The target is a bacterial arsenate reductase.

Target sequence: MPLTVTLYHNNRCSKSRAALSLLQVRGVKTKVVDYLHSPPSFDELQSIFEKLGAESPRVMMRVKDDLYCELGLDNPDLSNDDLLRAVAEHPKLLERPIVVSGDKAAIGRPLENIEALL

Starting minibinder: SRLLAKKTVSEMESIIKAGKVDKDAATMFRIFIRMIKEKGYDKVSDSVLREILDIAKDAVIDFEKDNN

Co-folded model of the target and the binder:
Amino acid sequence: MPLTVTLYHNNRCSKSRAALSLLQVRGVKTKVVDYLHSPPSFDELQSIFEKLGAESPRVMMRVKDDLYCELGLDNPDLSNDDLLRAVAEHPKLLERPIVVSGDKAAIGRPLENIEALL
Amino acid sequence: SRLLAKKTVSEMESIIKAGKVDKDAATMFRIFIRMIKEKGYDKVSDSVLREILDIAKDAVIDFEKDNN
Repeated sequence: MPLTVTLYHNNRCSKSRAALSLLQVRGVKTKVVDYLHSPPSFDELQSIFEKLGAESPRVMMRVKDDLYCELGLDNPDLSNDDLLRAVAEHPKLLERPIVVSGDKAAIGRPLENIEALL
Repeated sequence: SRLLAKKTVSEMESIIKAGKVDKDAATMFRIFIRMIKEKGYDKVSDSVLREILDIAKDAVIDFEKDNN
């Protein structure tokens, strides 16, 4: 079992703050990644995507962000790797919060997803 | 502290009962209430409790903005 979970965090996001508070109440040792200032690599994003078990990287993307629209990322012909590279190049596109625990990951929208992961 | 934890739980319970937050926020509050009680009122740090209270206050403000 992992001793430490990783939280992809933006302190200006209330749902991200709630995720951190949840982990702190549970006493879960947490590596906090300020992803806007320490951007995850493509390989790290690919690992997160695999652990989420989702069909599309769009679940881990802020699809309503103006940059998402500007870059045309709603194009269905884009591959999963195309989408993940876009997030690597533009970290603000990453949906938050995301918690990674061992082989699994969850997006804390709603917060219950993180509770279920623990 | 035990007193701050009791205040934190009581505030969130009151907000839910008064209907001052949307459904998603109410669920979030119930998770925190359960977790604080399960952990033990004296076992959650004051800094974490203050953060939870701030999140709760922000949720009330956001609900009021959405409902004009």

All structures and binding effects here are computed, and only experiments could confirm them.

After the binder substitutions glutamate 51 to aspartate and isoleucine 55 to alanine, binding is predicted to be far looser. In the binder's third helix, Glu51 forms a salt bridge with target Arg17, while Ile55 rests against target Arg17 and Ala18. The mutant cannot be placed reliably, perhaps because the shorter side chains reach that patch poorly. The starting design remains the baseline.

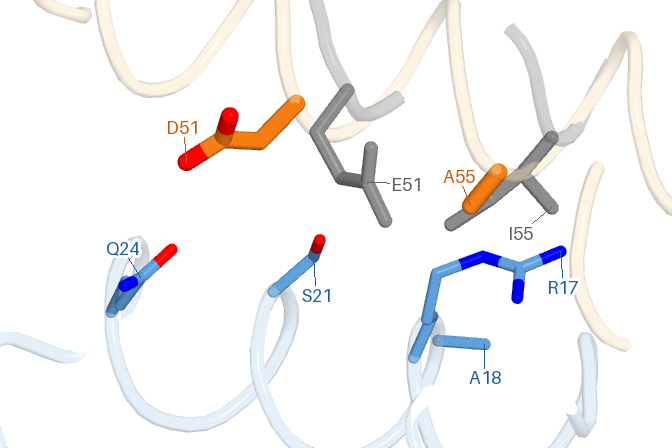
Glutamate 51 to aspartate and isoleucine 55 to alanine, old side chains gray and new orange, with target Arg17, Ala18, Ser21 and Gln24 in blue. Each close-up shows one of several predicted models, with close polar atoms joined by dashes; the text counts only contacts that most of the models share.

If methionine 28 to aspartate is tested, it is expected to come out ahead of the baseline. Met28, in the binder's second helix, touches target Ala18 and Leu111. Aspartate keeps the leucine contact and forms a salt bridge with target Lys15, as binder Asp24 now does too. This pairing apparently outweighs the nearby negative charge of target Glu112. The mutant becomes the baseline.

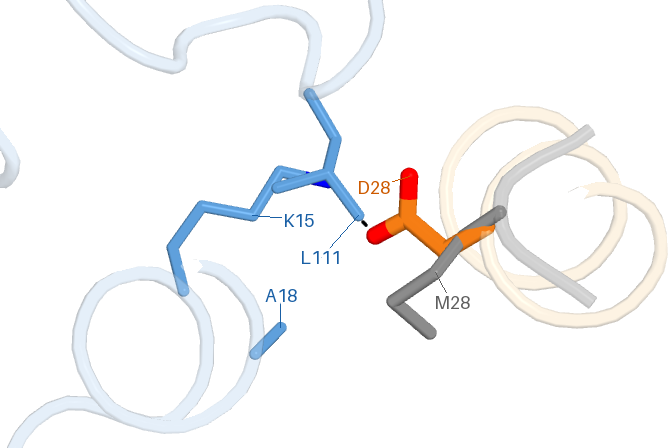
Methionine 28 to aspartate, with target Lys15, Ala18 and Leu111.

Changing isoleucine 31 to leucine and aspartate 54 to serine yields a tighter predicted binder. On the second helix, Ile31 meets only target Glu112, whereas leucine also reaches target Leu111. Serine hydrogen-bonds to target Arg17, which aspartate only grazes, and binder Ile52 settles against target Ser21. Either substitution could be responsible, and both are carried forward.

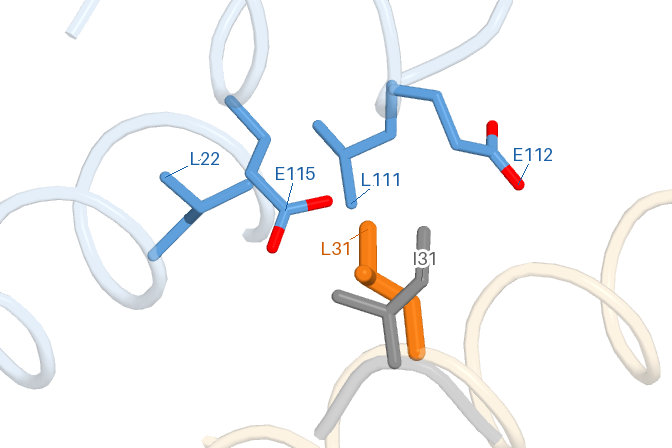
Isoleucine 31 to leucine, with target Leu22, Leu111, Glu112 and Glu115.

Against the target, the mutant combining methionine 12 to leucine, phenylalanine 32 to tyrosine, lysine 39 to asparagine and isoleucine 55 to aspartate is predicted to perform far worse than the baseline. Binder Met12 has no lasting target contact, but Phe32 nestles among target Ala18, Ser21, Leu22 and Leu111, and binder Lys39 hydrogen-bonds to the backbone of target Val25. No dependable complex emerges, plausibly because polar groups at positions 32 and 55 are costly to bury.

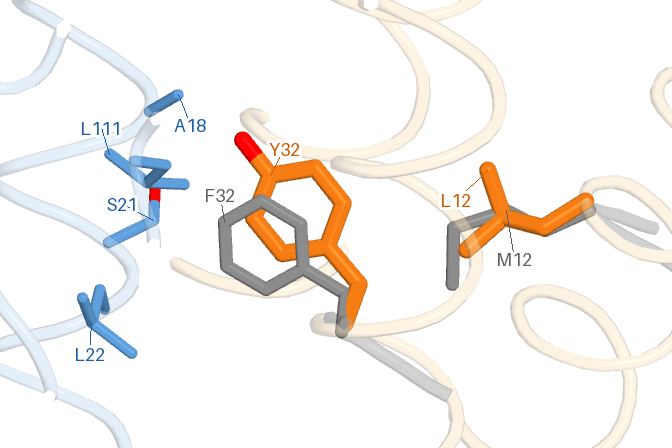
Phenylalanine 32 to tyrosine and methionine 12 to leucine, with target Ala18, Ser21, Leu22 and Leu111.

Computed for valine 48 to glutamate: much weaker binding. This third-helix position shifts from target Gln24 to Val25, and binder Ile52 loses target Ser21. Setting a charge against a nonpolar side chain probably costs more than new second-helix contacts with target Leu111 and Leu22 return.

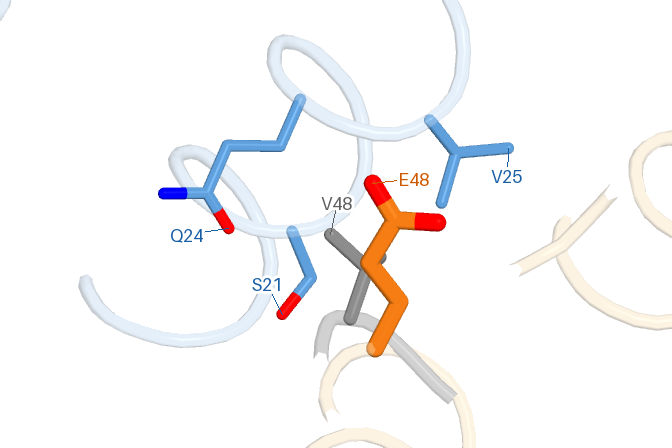
Valine 48 to glutamate, with target Ser21, Gln24 and Val25.

After leucine 31 to glycine, the binder is expected to hold far more loosely. Packing against target Leu111 and Glu112 disappears with the side chain, and binder Met35 loses target Val25. Glycine may also destabilize the second helix.

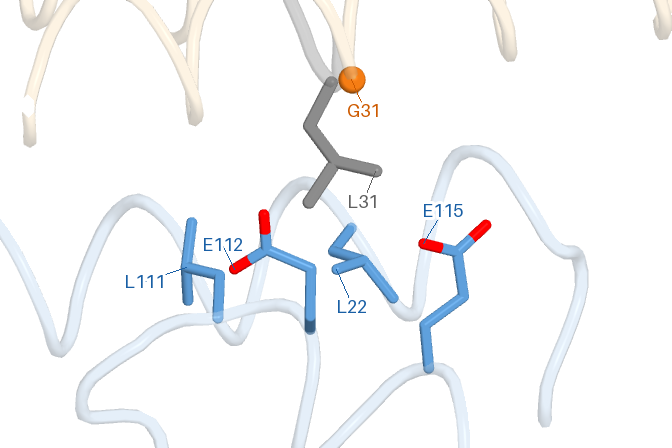
Leucine 31 to glycine, with target Leu22, Leu111, Glu112 and Glu115.

If aspartate 22 to asparagine, aspartate 24 to glutamate, methionine 35 to leucine and lysine 39 to arginine are tested together, predictions put them ahead of the baseline. Loop position 22 stays off the target, and Glu24 preserves the salt bridge to target Lys15. Leu35 keeps target Leu22 and Arg26, while binder Ile36 takes over the contact with target Val25. Arg39, richer in hydrogen-bond donors than lysine, engages the target backbone at Arg26 as well as Val25. No single substitution can be credited, and all four enter the baseline.

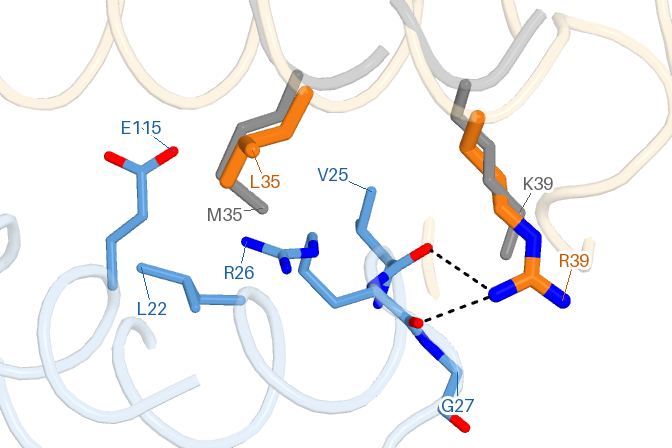
Methionine 35 to leucine and lysine 39 to arginine, with target Leu22, Val25 and Arg26.

Applying leucine 35 to alanine and valine 44 to alanine yields a binder predicted to match the baseline. Position 35 trades target Leu22 for Val25 while keeping Arg26, and loop position 44 nearly lets go of target Val25. Binder Arg39 swaps its hydrogen bond with target Arg26 for packing. Binder Glu38 leaves target Glu115 to pair with that same arginine, which may offset the losses. Neither substitution is kept.

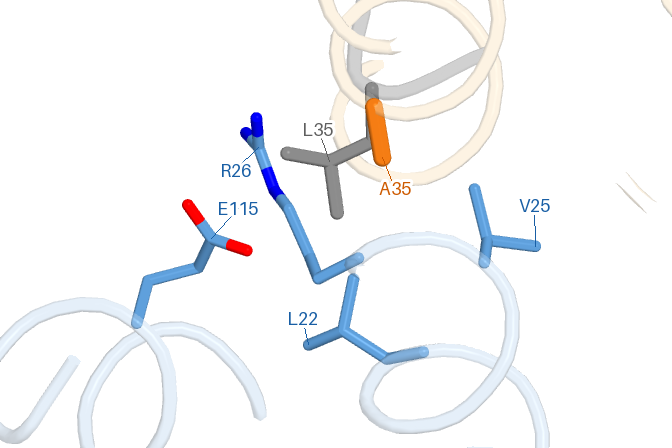
Leucine 35 to alanine, with target Leu22, Val25, Arg26 and Glu115.

Against the target, the serine 54 to aspartate mutant is predicted to perform on par with the baseline, which stays unchanged. This reversal gives up the hydrogen bond to target Arg17 at no evident cost, suggesting that binder Leu31 accounts for the earlier joint gain.

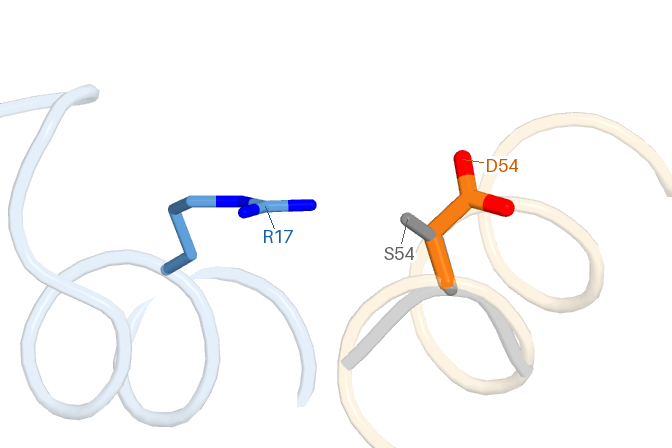
Serine 54 to aspartate, with target Arg17.

For arginine 34 to phenylalanine with isoleucine 55 to valine, computed binding is much weaker. Phenylalanine cannot replace the second helix's salt bridge to target Glu115 and finds no stable partner. The smaller valine keeps target Arg17 but misses Ala18, and binder Ile36 loses target Val25. Lost charge pairing and thinner packing may both contribute.

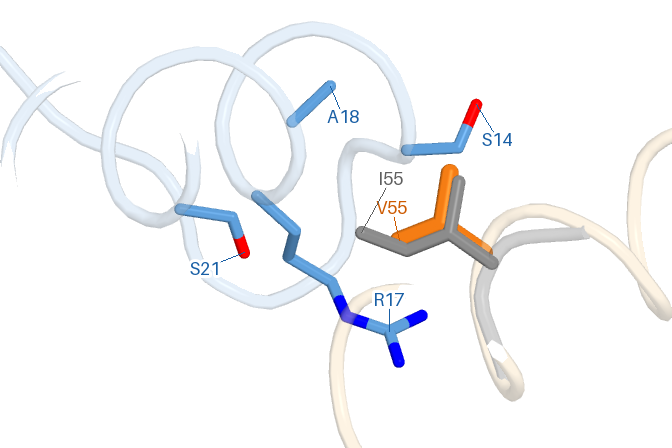
Isoleucine 55 to valine, with target Ser14, Arg17, Ala18 and Ser21.

After glutamate 24 to histidine and glutamate 51 to lysine, modelled binding is far looser. The salt bridges to target Lys15 and Arg17 vanish at these positions, and the new lysine only brushes target Ser21 and Gln24. Binder Ile52 and Ser54 lose their contacts too. This positively charged stretch of the target seems to prefer acidic partners.

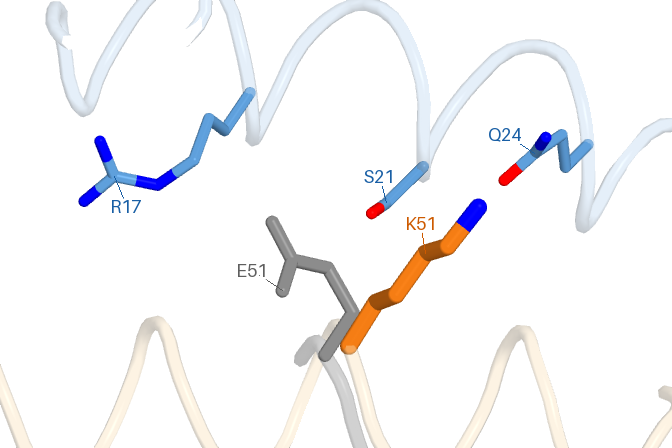
Glutamate 51 to lysine, with target Arg17, Ser21 and Gln24.

If aspartate 28 to serine and valine 44 to tryptophan are tested, they are expected to fall far behind the baseline. No trustworthy arrangement is found, so there are no new contacts to explain the drop. Serine lacks the charge that pairs with target Lys15, and tryptophan may fit awkwardly beside target Val25.

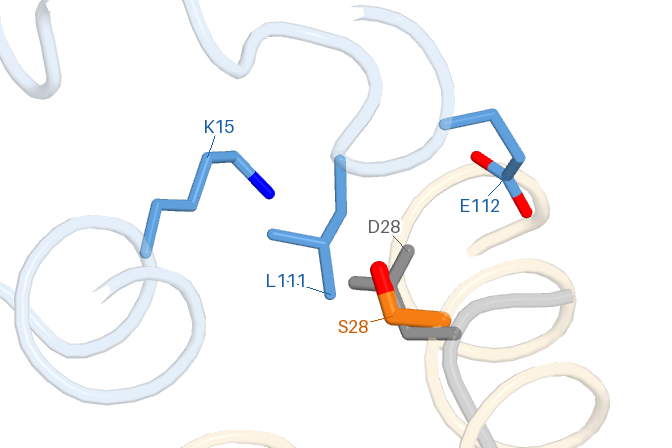
Aspartate 28 to serine, with target Lys15, Leu111 and Glu112.

Combining isoleucine 36 to valine, arginine 39 to glutamine, valine 48 to leucine and glutamate 51 to asparagine yields a far looser predicted binder. Leu48 spreads across target Ser21, Gln24 and Val25, but the shortened side chains withdraw. Position 36 loses target Val25, position 39 its hydrogen bonds to the target backbone, and position 51 its salt bridge to target Arg17. The added packing apparently cannot compensate.

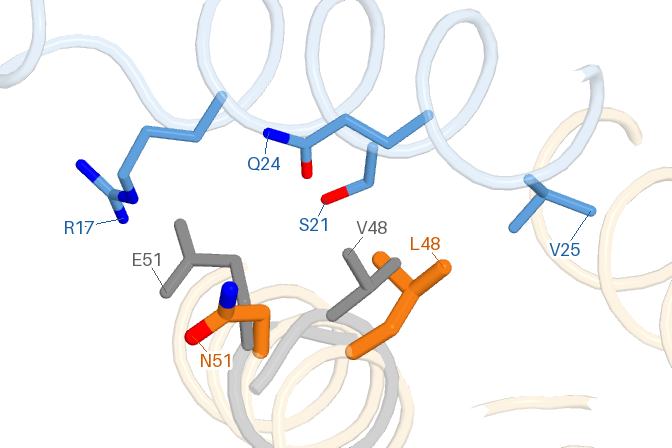
Valine 48 to leucine and glutamate 51 to asparagine, with target Arg17, Ser21, Gln24 and Val25.

The mutant with threonine 27 to asparagine, isoleucine 36 to phenylalanine, valine 44 to tryptophan and isoleucine 55 to tyrosine is predicted to perform far worse than the baseline. Binder Asn27 and Phe36 make no lasting contact, though Trp44 still meets target Val25. Position 55 leaves target Arg17 and lies against target Ser14, Lys15 and Ala18. Binder Glu24 and Asp28 gain contacts, but Arg34 loses its salt bridge, suggesting that the bulky rings disturb the overall fit.

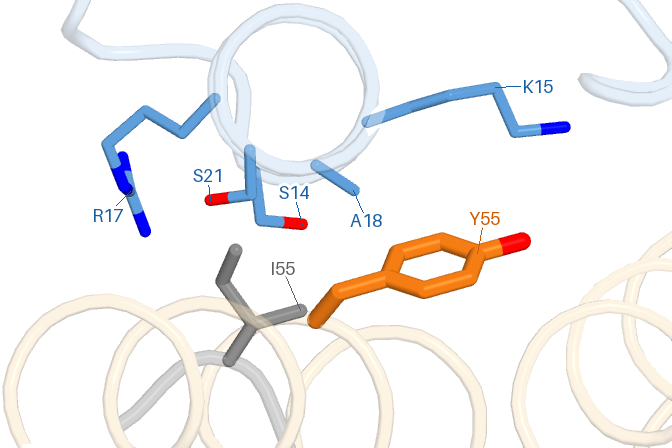
Isoleucine 55 to tyrosine, with target Ser14, Lys15, Arg17 and Ala18.

Computed for leucine 31 to tyrosine with serine 54 to glutamate: much weaker binding. Tyrosine extends its packing to target Leu22 and Glu115, hydrogen-bonding to the latter, while binder Glu54 hardly reaches target Arg17. Binder Arg34 switches from target Glu115 to Glu112, and binder Ile36 loses target Val25. The ring may win its contacts at its neighbors' expense.

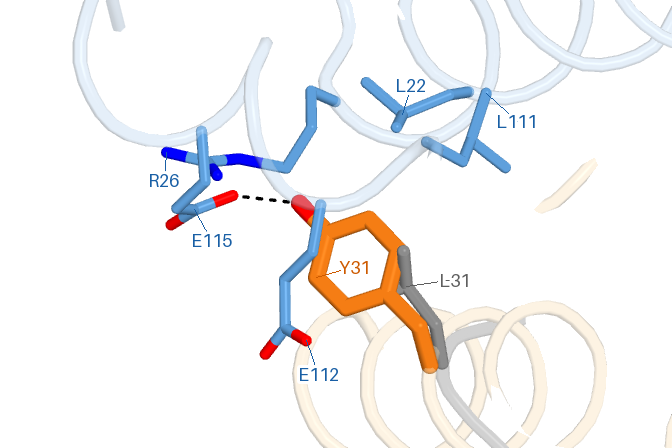
Leucine 31 to tyrosine, with target Leu22, Leu111, Glu112 and Glu115.

After glutamate 51 to glutamine and isoleucine 52 to tyrosine, the binder is predicted to hold far more loosely. Neutral glutamine still touches target Arg17 but forms no salt bridge. Tyrosine covers target Ser21 and Val25, possibly crowding binder Phe32 and Ile36, which both lose packing on that target helix.

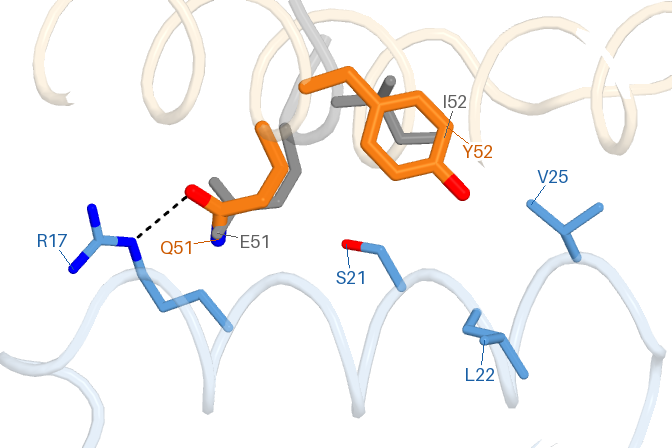
Glutamate 51 to glutamine and isoleucine 52 to tyrosine, with target Arg17, Ser21, Leu22 and Val25.

If glutamate 24 to lysine, threonine 27 to valine, leucine 31 to valine and isoleucine 55 to leucine are tested, they are expected to trail the baseline. The charge reversal removes a salt bridge to target Lys15, and Val31 falls short of target Leu111, either of which could explain the decline. Position 27 still only skims target Glu112, while Leu55 retains its partners and adds target Ser14.

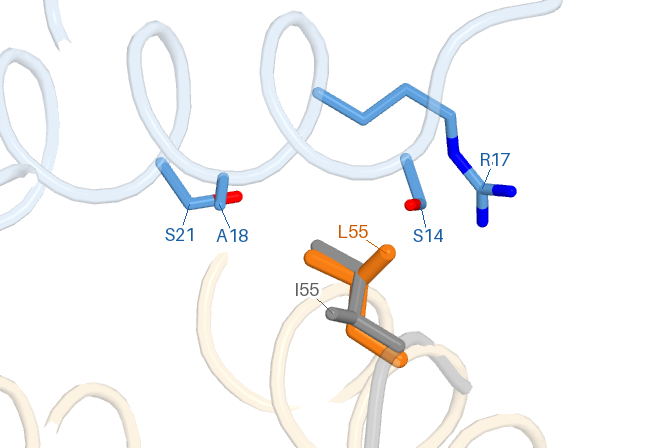
Isoleucine 55 to leucine, with target Ser14, Arg17, Ala18 and Ser21.

The standing baseline is the best design, predicted to bind far better than the start. It carries aspartate 22 to asparagine, aspartate 24 to glutamate, methionine 28 to aspartate, isoleucine 31 to leucine, methionine 35 to leucine, lysine 39 to arginine and aspartate 54 to serine.

Final sequence: SRLLAKKTVSEMESIIKAGKVNKEAATDFRLFIRLIKERGYDKVSDSVLREILSIAKDAVIDFEKDNN

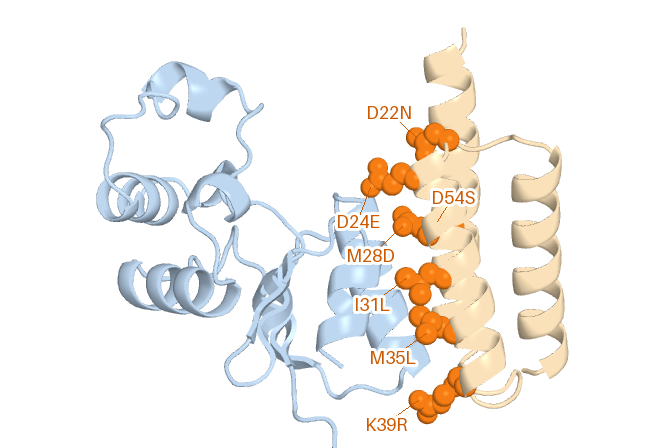
The final complex, target pale blue and binder pale orange, with side chains that differ from the start as orange spheres.

For this target, the predictions favor a closely fitted nonpolar center. Binder Leu31 and Phe32 cover target Leu111, with the phenylalanine also spanning target Ala18, Ser21 and Leu22. Aliphatic side chains at binder positions 36, 48, 52 and 55 line the target helix from Arg17 to Val25.

Around that center they favor complementary polar groups: acids at binder positions 24 and 28 for target Lys15, Glu51 and Asp58 on the binder for target Arg17, and arginines at 34 and 39 for target Glu115 and the backbone of Val25 and Arg26, respectively. Binder position 54 accepts serine or aspartate, and 35 and 44 together tolerate alanine.

The predictions argue most directly against glycine at 31 and glutamate at 48, each tried alone. Combined mutants also caution against replacing Glu51 or Ile55, removing the acids facing target Lys15, and adding aromatic bulk to the interface, even where it creates new contacts.